The target is the arginine repressor of Streptococcus pneumoniae.

Target sequence: MRKRDRHQLIKKMITEEKLSTQKEIQDRLEAHNVCVTQTTLSRDLREIGLTKVKKNDMVYYVLVNETEKIDLVEFLSHHLEGVARAEFTLVLHTKLGEASVLANIVDVNKDEWILGTVAGANTLLVICRDQHVAKLMEDRLLDLMKDK

Starting minibinder: HHYYYRFKSDEELKEALRRLYKYLRDGDDEEGRKALREVLEEVDPEGEYMSEEQLDYKFQKFKDLFREYAEARRNQ

Predicted starting complex, target first:
Amino acid sequence: MRKRDRHQLIKKMITEEKLSTQKEIQDRLEAHNVCVTQTTLSRDLREIGLTKVKKNDMVYYVLVNETEKIDLVEFLSHHLEGVARAEFTLVLHTKLGEASVLANIVDVNKDEWILGTVAGANTLLVICRDQHVAKLMEDRLLDLMKDK
Amino acid sequence: HHYYYRFKSDEELKEALRRLYKYLRDGDDEEGRKALREVLEEVDPEGEYMSEEQLDYKFQKFKDLFREYAEARRNQ
Repeated sequence: MRKRDRHQLIKKMITEEKLSTQKEIQDRLEAHNVCVTQTTLSRDLREIGLTKVKKNDMVYYVLVNETEKIDLVEFLSHHLEGVARAEFTLVLHTKLGEASVLANIVDVNKDEWILGTVAGANTLLVICRDQHVAKLMEDRLLDLMKDK
Repeated sequence: HHYYYRFKSDEELKEALRRLYKYLRDGDDEEGRKALREVLEEVDPEGEYMSEEQLDYKFQKFKDLFREYAEARRNQ
């Protein structure tokens, strides 16, 4: 089986099932007559861009873009000094000099919820698609920052 | 070592952003640029400010994103 076809099968399997270990993924591949070493599988998972998430005391693999909104918001929550919002724009208060670094991280990881960013020295503007998304992100950031 | 000053409150910052939106809707780029500078610029003890070239770049970027937002709303 070609690498591309194997990667597509892995993506389909983790979308359809909550798989927690490489062994589980390997076993599912073997059920489809695809045998790979753990070393090959480990490389495949890295190249596909899988990550593990914890939800309801359960750890399982997801595609990075399925969790990008959650991972990005959680990542930001550790690096902000404050959050505000005006309609569709989030204002993220950062440590001095960090706004442009965080802007780059947002730009690389953003999805359809975020149109783009504009960075100052320690203020990062995040322009969202609509006010509802901006509100959800604001609320989630504030919640995560409160727990830290 | 120096301390940096920020807006007194997030409400002042939100009001500056609302003015920026108004200027962009009205096509008043000169006032829009000033409003964006206020939102992004932090006064430091050495008095350095964003250059006009940097501000022009950031303003054009924000303006383009604002248009994209407005277009997305029209297509709903």

Every structure and effect on binding here is a computed prediction, not a measurement.

Q: Does changing the binder's aspartate 10 to isoleucine, phenylalanine 62 to leucine and tyrosine 69 to aspartate weaken or strengthen binding?

A: It greatly weakens predicted binding, leaving no reliable placement. Originally, Asp10 hydrogen-bonds to target His93, Phe62 covers target Val118, Leu125 and Ile127, and Tyr69 lies against target Phe88 and Arg129. Losing the bond or either ring could be responsible. The starting binder remains the template, the best design so far.

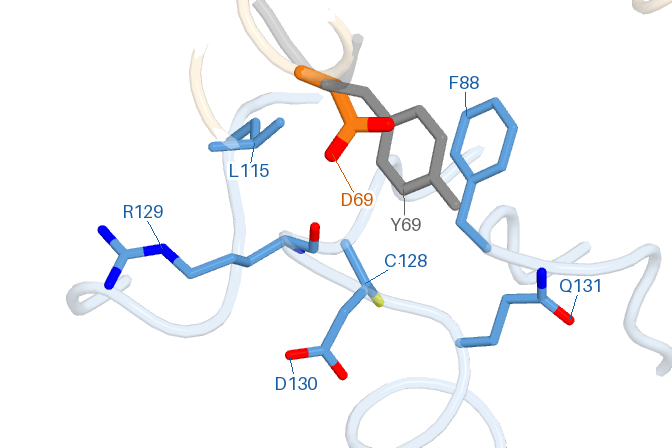
Tyrosine 69 to aspartate, overlaid on the template's pose near target Phe88 and Arg129, with the old side chain gray, the new orange and the target blue. Each close-up shows one of several predicted models, with close polar atoms joined by dashes; some don't hold up in repeat predictions, and the text doesn't count them.

Q: Is changing tyrosine 3 to serine, lysine 14 to glutamine and leucine 65 to alanine deleterious to binding?

A: No, it is predicted to be advantageous. In the first helix, Lys14 lay against target Arg85 and Ala86; Gln14 keeps Ala86 and hydrogen-bonds to Arg85's backbone, perhaps also easing repulsion between positive charges. In the third helix, Ala65 retains target Leu115 and Ile127 but loses Gly116. Position 3 makes no lasting contact either way. All three changes enter the template.

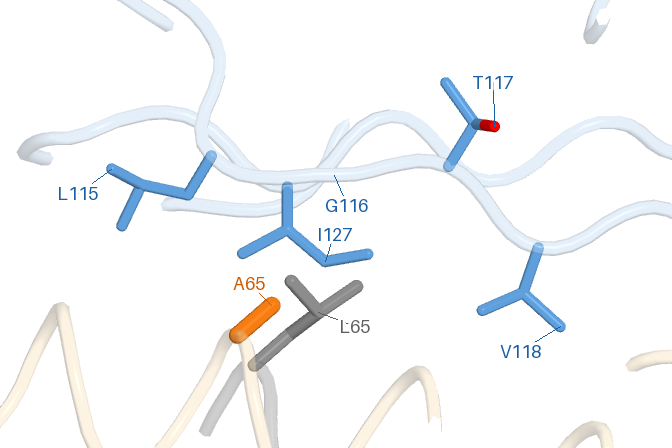
Leucine 65 to alanine, beside target Leu115, Gly116 and Ile127.

Q: How would you characterise the outcome of aspartate 10 to phenylalanine, leucine 40 to tyrosine and alanine 65 to lysine?

A: Severely impaired binding is predicted, in a different pose. Phe10 trades target Ala84 and His93 for Ala86. In the second helix, Tyr40 keeps target Val118 but loses Gly120 and Leu125, while Lys65 leaves target Ile127 and bonds to Asp111's backbone. These larger side chains may not fit the earlier arrangement.

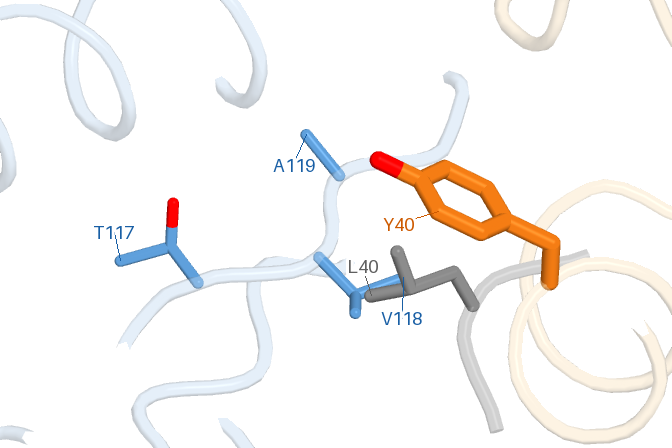
Leucine 40 to tyrosine near target Val118, with the old binder overlaid on the new pose.

Q: Say we change leucine 17 to methionine, phenylalanine 62 to serine and glutamate 68 to phenylalanine. Gain, loss, or no real change?

A: A large predicted loss, with a shifted pose. Met17 still meets target Ala86 and Thr89, and Phe68 still meets target Leu115. Ser62, however, only grazes target Val118, suggesting that a small polar group cannot cover the hydrophobic patch as the ring did.

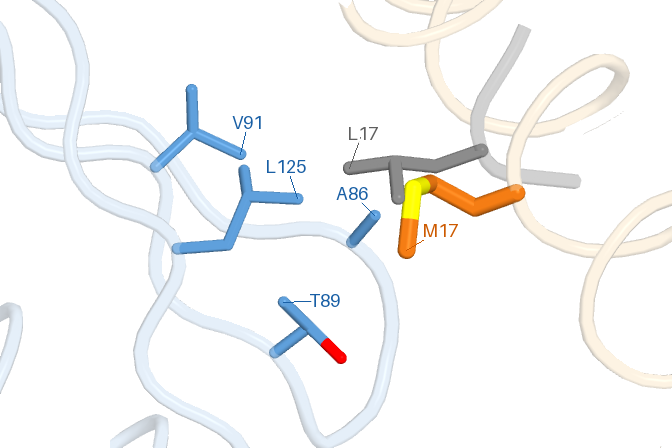
Leucine 17 to methionine, beside target Ala86 and Thr89.

Q: What would you expect phenylalanine 7 to lysine, tyrosine 21 to leucine and lysine 58 to arginine to do to binding, if anything?

A: Probably weaken it greatly; no dependable complex is predicted. The template's Tyr21 rests on target Ala86, Glu87 and Phe88 and hydrogen-bonds to Thr89 and Ala86's backbone. Leucine lacks both ring and hydroxyl, a plausible cause, though the other changes may contribute.

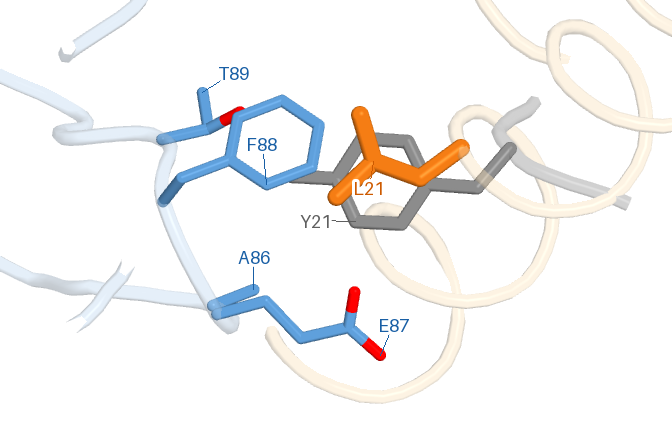
Tyrosine 21 to leucine, beside target Ala86, Phe88 and Thr89.

Q: Does changing lysine 58 to glutamine, phenylalanine 62 to tyrosine and phenylalanine 66 to lysine weaken or strengthen binding?

A: It sharply weakens modelled binding, and the binder shifts. Gln58 preserves the backbone bond to target Ala119, but Tyr62 loses target Leu125 and Lys66 loses target Phe88. This nonpolar surface seems poorly suited to an added hydroxyl or charge.

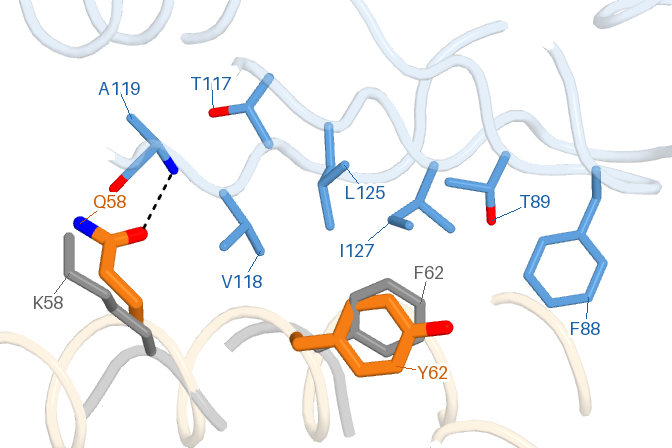
Phenylalanine 62 to tyrosine and lysine 58 to glutamine, near target Val118, Ala119, Leu125 and Ile127.

Q: Is changing glutamine 14 to glutamate, tyrosine 21 to lysine and phenylalanine 66 to tyrosine deleterious to binding?

A: Yes, strongly so in the prediction, which places the binder differently. Glu14 loses the bond to target Arg85 and sits near the target's similarly negative Glu87. Lys21 still touches target Phe88 but exchanges tyrosine's hydrogen bonds for Arg129's backbone, and Tyr66 moves from target Phe88 to Leu115. Repulsion and lost anchoring may both matter.

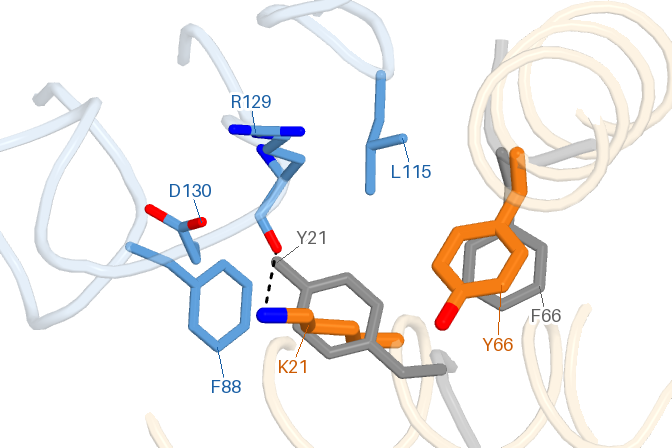
Tyrosine 21 to lysine and phenylalanine 66 to tyrosine near target Phe88, Leu115 and Arg129, with the old binder overlaid on the new pose.

Q: How would you characterise the outcome of aspartate 10 to histidine, leucine 40 to valine and glutamate 42 to arginine?

A: Predicted binding is badly impaired, and the binder's position is uncertain. Valine may be too short to reach target Val118, Gly120 and Leu125 as Leu40 does. The design also replaces the partner of target His93 and reverses a loop charge beside target Asn122, so the causes cannot be separated.

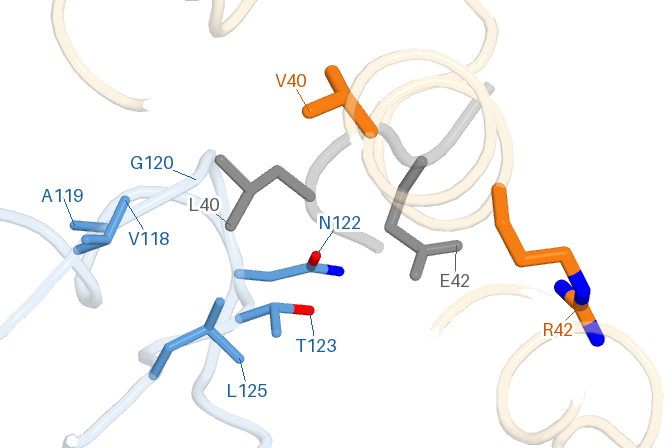
Leucine 40 to valine and glutamate 42 to arginine, overlaid on the template's pose near target Gly120, Asn122 and Leu125.

Q: Say we change aspartate 10 to lysine, glutamate 68 to leucine and tyrosine 69 to glutamate. Gain, loss, or no real change?

A: A large computed loss. The binder shifts, and Lys10 forms a salt bridge with target Glu138, apparently a poor substitute for Ala84 and His93. Leu68 only brushes target Leu115, while Glu69 keeps target Phe88 but loses Arg129 despite their opposite charges.

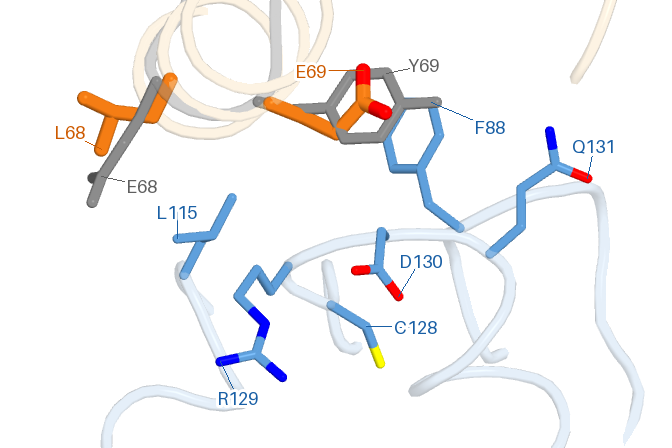
Tyrosine 69 to glutamate and glutamate 68 to leucine, near target Phe88, Leu115 and Arg129.

Q: What would you expect tyrosine 5 to tryptophan, arginine 25 to lysine and alanine 65 to glutamine to do to binding, if anything?

A: Probably weaken it severely; the prediction settles on no clear arrangement. Neither Tyr5 nor Arg25 consistently touches the target, so suspicion falls on position 65. Target Leu115 and Ile127 accommodate leucine or alanine there, which suggests that glutamine's polarity matters more than its size.

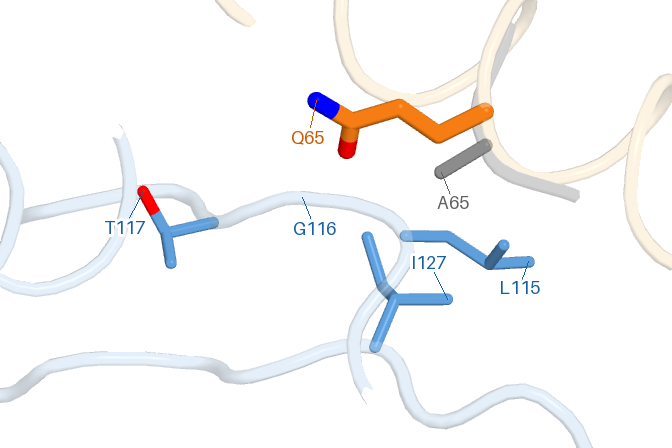
Alanine 65 to glutamine, beside target Leu115 and Ile127.

Q: Does changing phenylalanine 7 to glutamate, leucine 36 to tyrosine and lysine 61 to glycine weaken or strengthen binding?

A: It weakens predicted binding greatly, with no trustworthy pose. In the template, Phe7 and Leu36 only skim target Asn122 and Leu125, respectively, while Lys61 bonds to target Thr117's backbone. Glycine removes that side chain and may loosen the third helix; tyrosine might also crowd its neighbours.

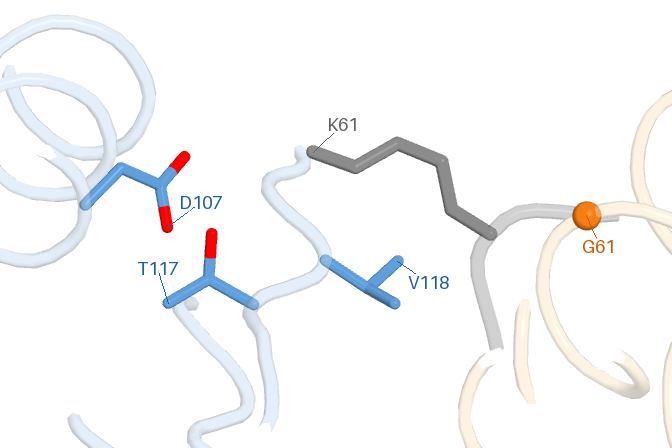
Lysine 61 to glycine, near target Asp107, Thr117 and Val118.

Q: Is changing tyrosine 5 to histidine, lysine 58 to threonine and phenylalanine 66 to leucine deleterious to binding?

A: Yes, it is predicted to be highly deleterious, and the binder cannot be placed reliably. Lys58 normally lies along target Val118 and bonds to Ala119's backbone. Threonine probably lacks that reach, and leucine offers target Phe88 no aromatic partner at position 66.

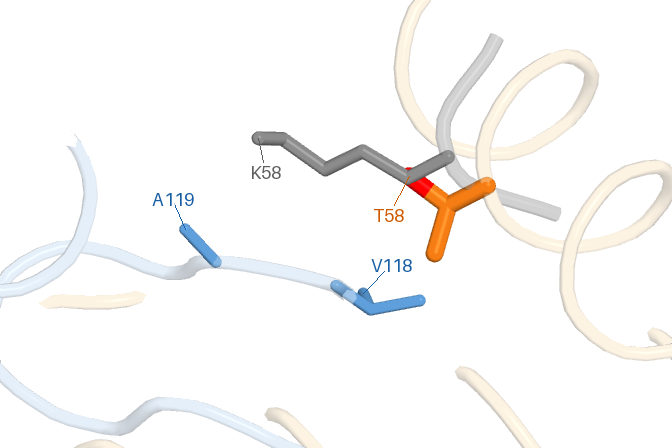
Lysine 58 to threonine, beside target Val118 and Ala119.

Q: How would you characterise the outcome of tyrosine 5 to arginine, phenylalanine 66 to glutamine and glutamate 68 to glutamine?

A: Modelled binding is heavily impaired. Arg5 stays off the interface, Gln66 scarcely reaches target Phe88, and Gln68 leaves target Leu115. As the binder shifts, its Val39 and Leu40 lose target Leu125, so poorer packing along the third helix may unsettle the second.

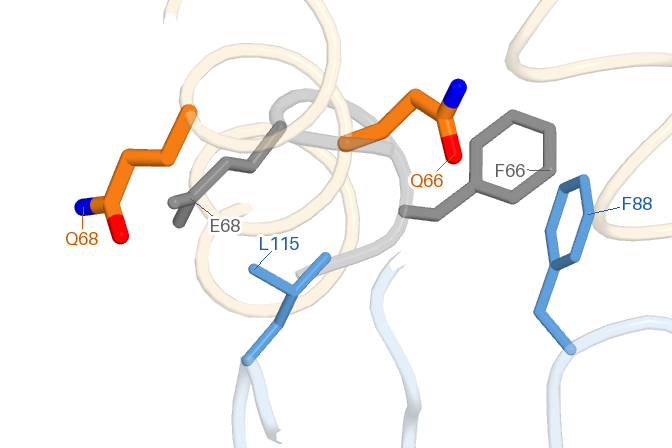
Phenylalanine 66 to glutamine and glutamate 68 to glutamine, near target Phe88 and Leu115.

Q: Say we change phenylalanine 7 to lysine, glutamate 42 to arginine and phenylalanine 62 to threonine. Gain, loss, or no real change?

A: A large predicted loss, without a convincing complex. Threonine is probably too small and polar to replace Phe62 over target Val118, Leu125 and Ile127. The other changes add positive charge to loops near target Asn122, with unknown individual effects.

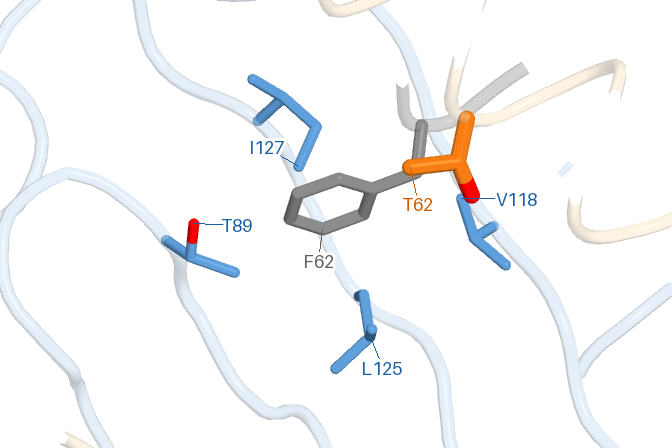
Phenylalanine 62 to threonine, beside target Val118, Leu125 and Ile127.

Q: What would you expect phenylalanine 7 to tyrosine, leucine 13 to isoleucine and alanine 72 to leucine to do to binding, if anything?

A: Probably strengthen it, according to the prediction. Ile13 sits against target Val91, which leucine only grazed. Leu72 reaches target Leu115 and Arg129, where alanine had no lasting contact, and binder Arg73 gains a bond to that arginine's backbone. Tyr7 makes no consistent contact, so added hydrophobic packing is the likelier explanation. All three changes join the template.

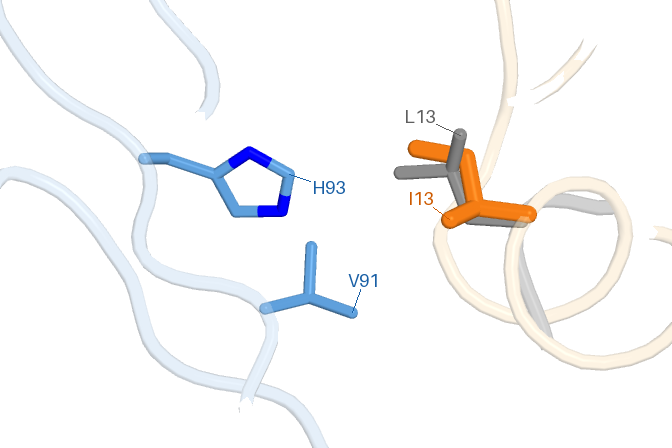
Leucine 13 to isoleucine, beside target Val91 and His93.

Q: Does changing histidine 2 to asparagine, aspartate 10 to glutamate and methionine 50 to phenylalanine weaken or strengthen binding?

A: It weakens predicted binding. Glu10 keeps target Ala84 but loses the His93 hydrogen bond, suggesting that length matters even when charge is preserved. Asn2 stays off the interface, Phe50 merely brushes target Gly120, and binder Glu42 no longer rests against target Asn122.

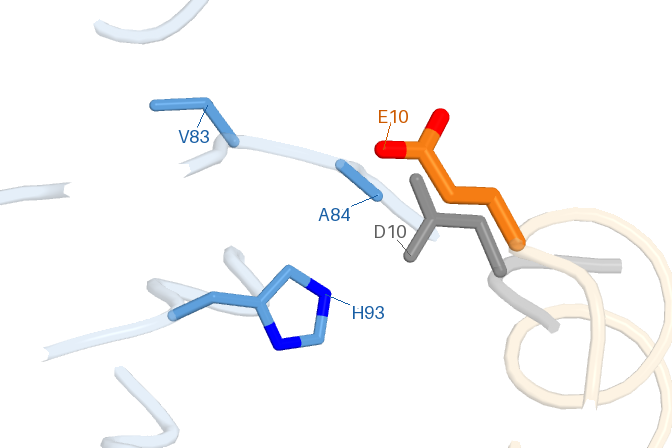
Aspartate 10 to glutamate, beside target Ala84 and His93.

The best design overall carries Ser3, Tyr7, Ile13, Gln14, Ala65 and Leu72: HHSYYRYKSDEEIQEALRRLYKYLRDGDDEEGRKALREVLEEVDPEGEYMSEEQLDYKFQKFKDAFREYAELRRNQ

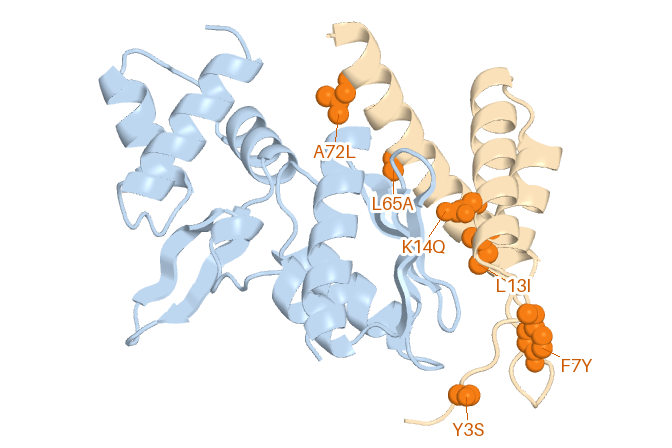
The final complex, with the target pale blue, the binder pale orange and side chains that differ from the start as orange spheres.

Q: What does this target want from a binder?

A: The predictions favor a hydrophobic face edged with hydrogen bonds, though changes come in groups, so individual preferences are inferred. On the binder's first helix, they favor a short aspartate at 10 for target His93, isoleucine at 13 for Val91, neutral glutamine at 14 for Arg85's backbone, and tyrosine at 21 for Ala86 through Thr89.

On the other helices, they favor leucine at 40 and phenylalanine at 62 over the target patch around Leu125, with aromatic rings at 66 and 69 against target Phe88. Lysines at 58 and 61 bond to the target's backbone, while alanine at 65 and leucine at 72 provide nonpolar contact with target Leu115.

The predictions argue against replacing binder Asp10, even with glutamate, removing the rings at 21 or 69, shrinking those at 62 or 66, and putting polar or charged groups at 62, 65 or 66.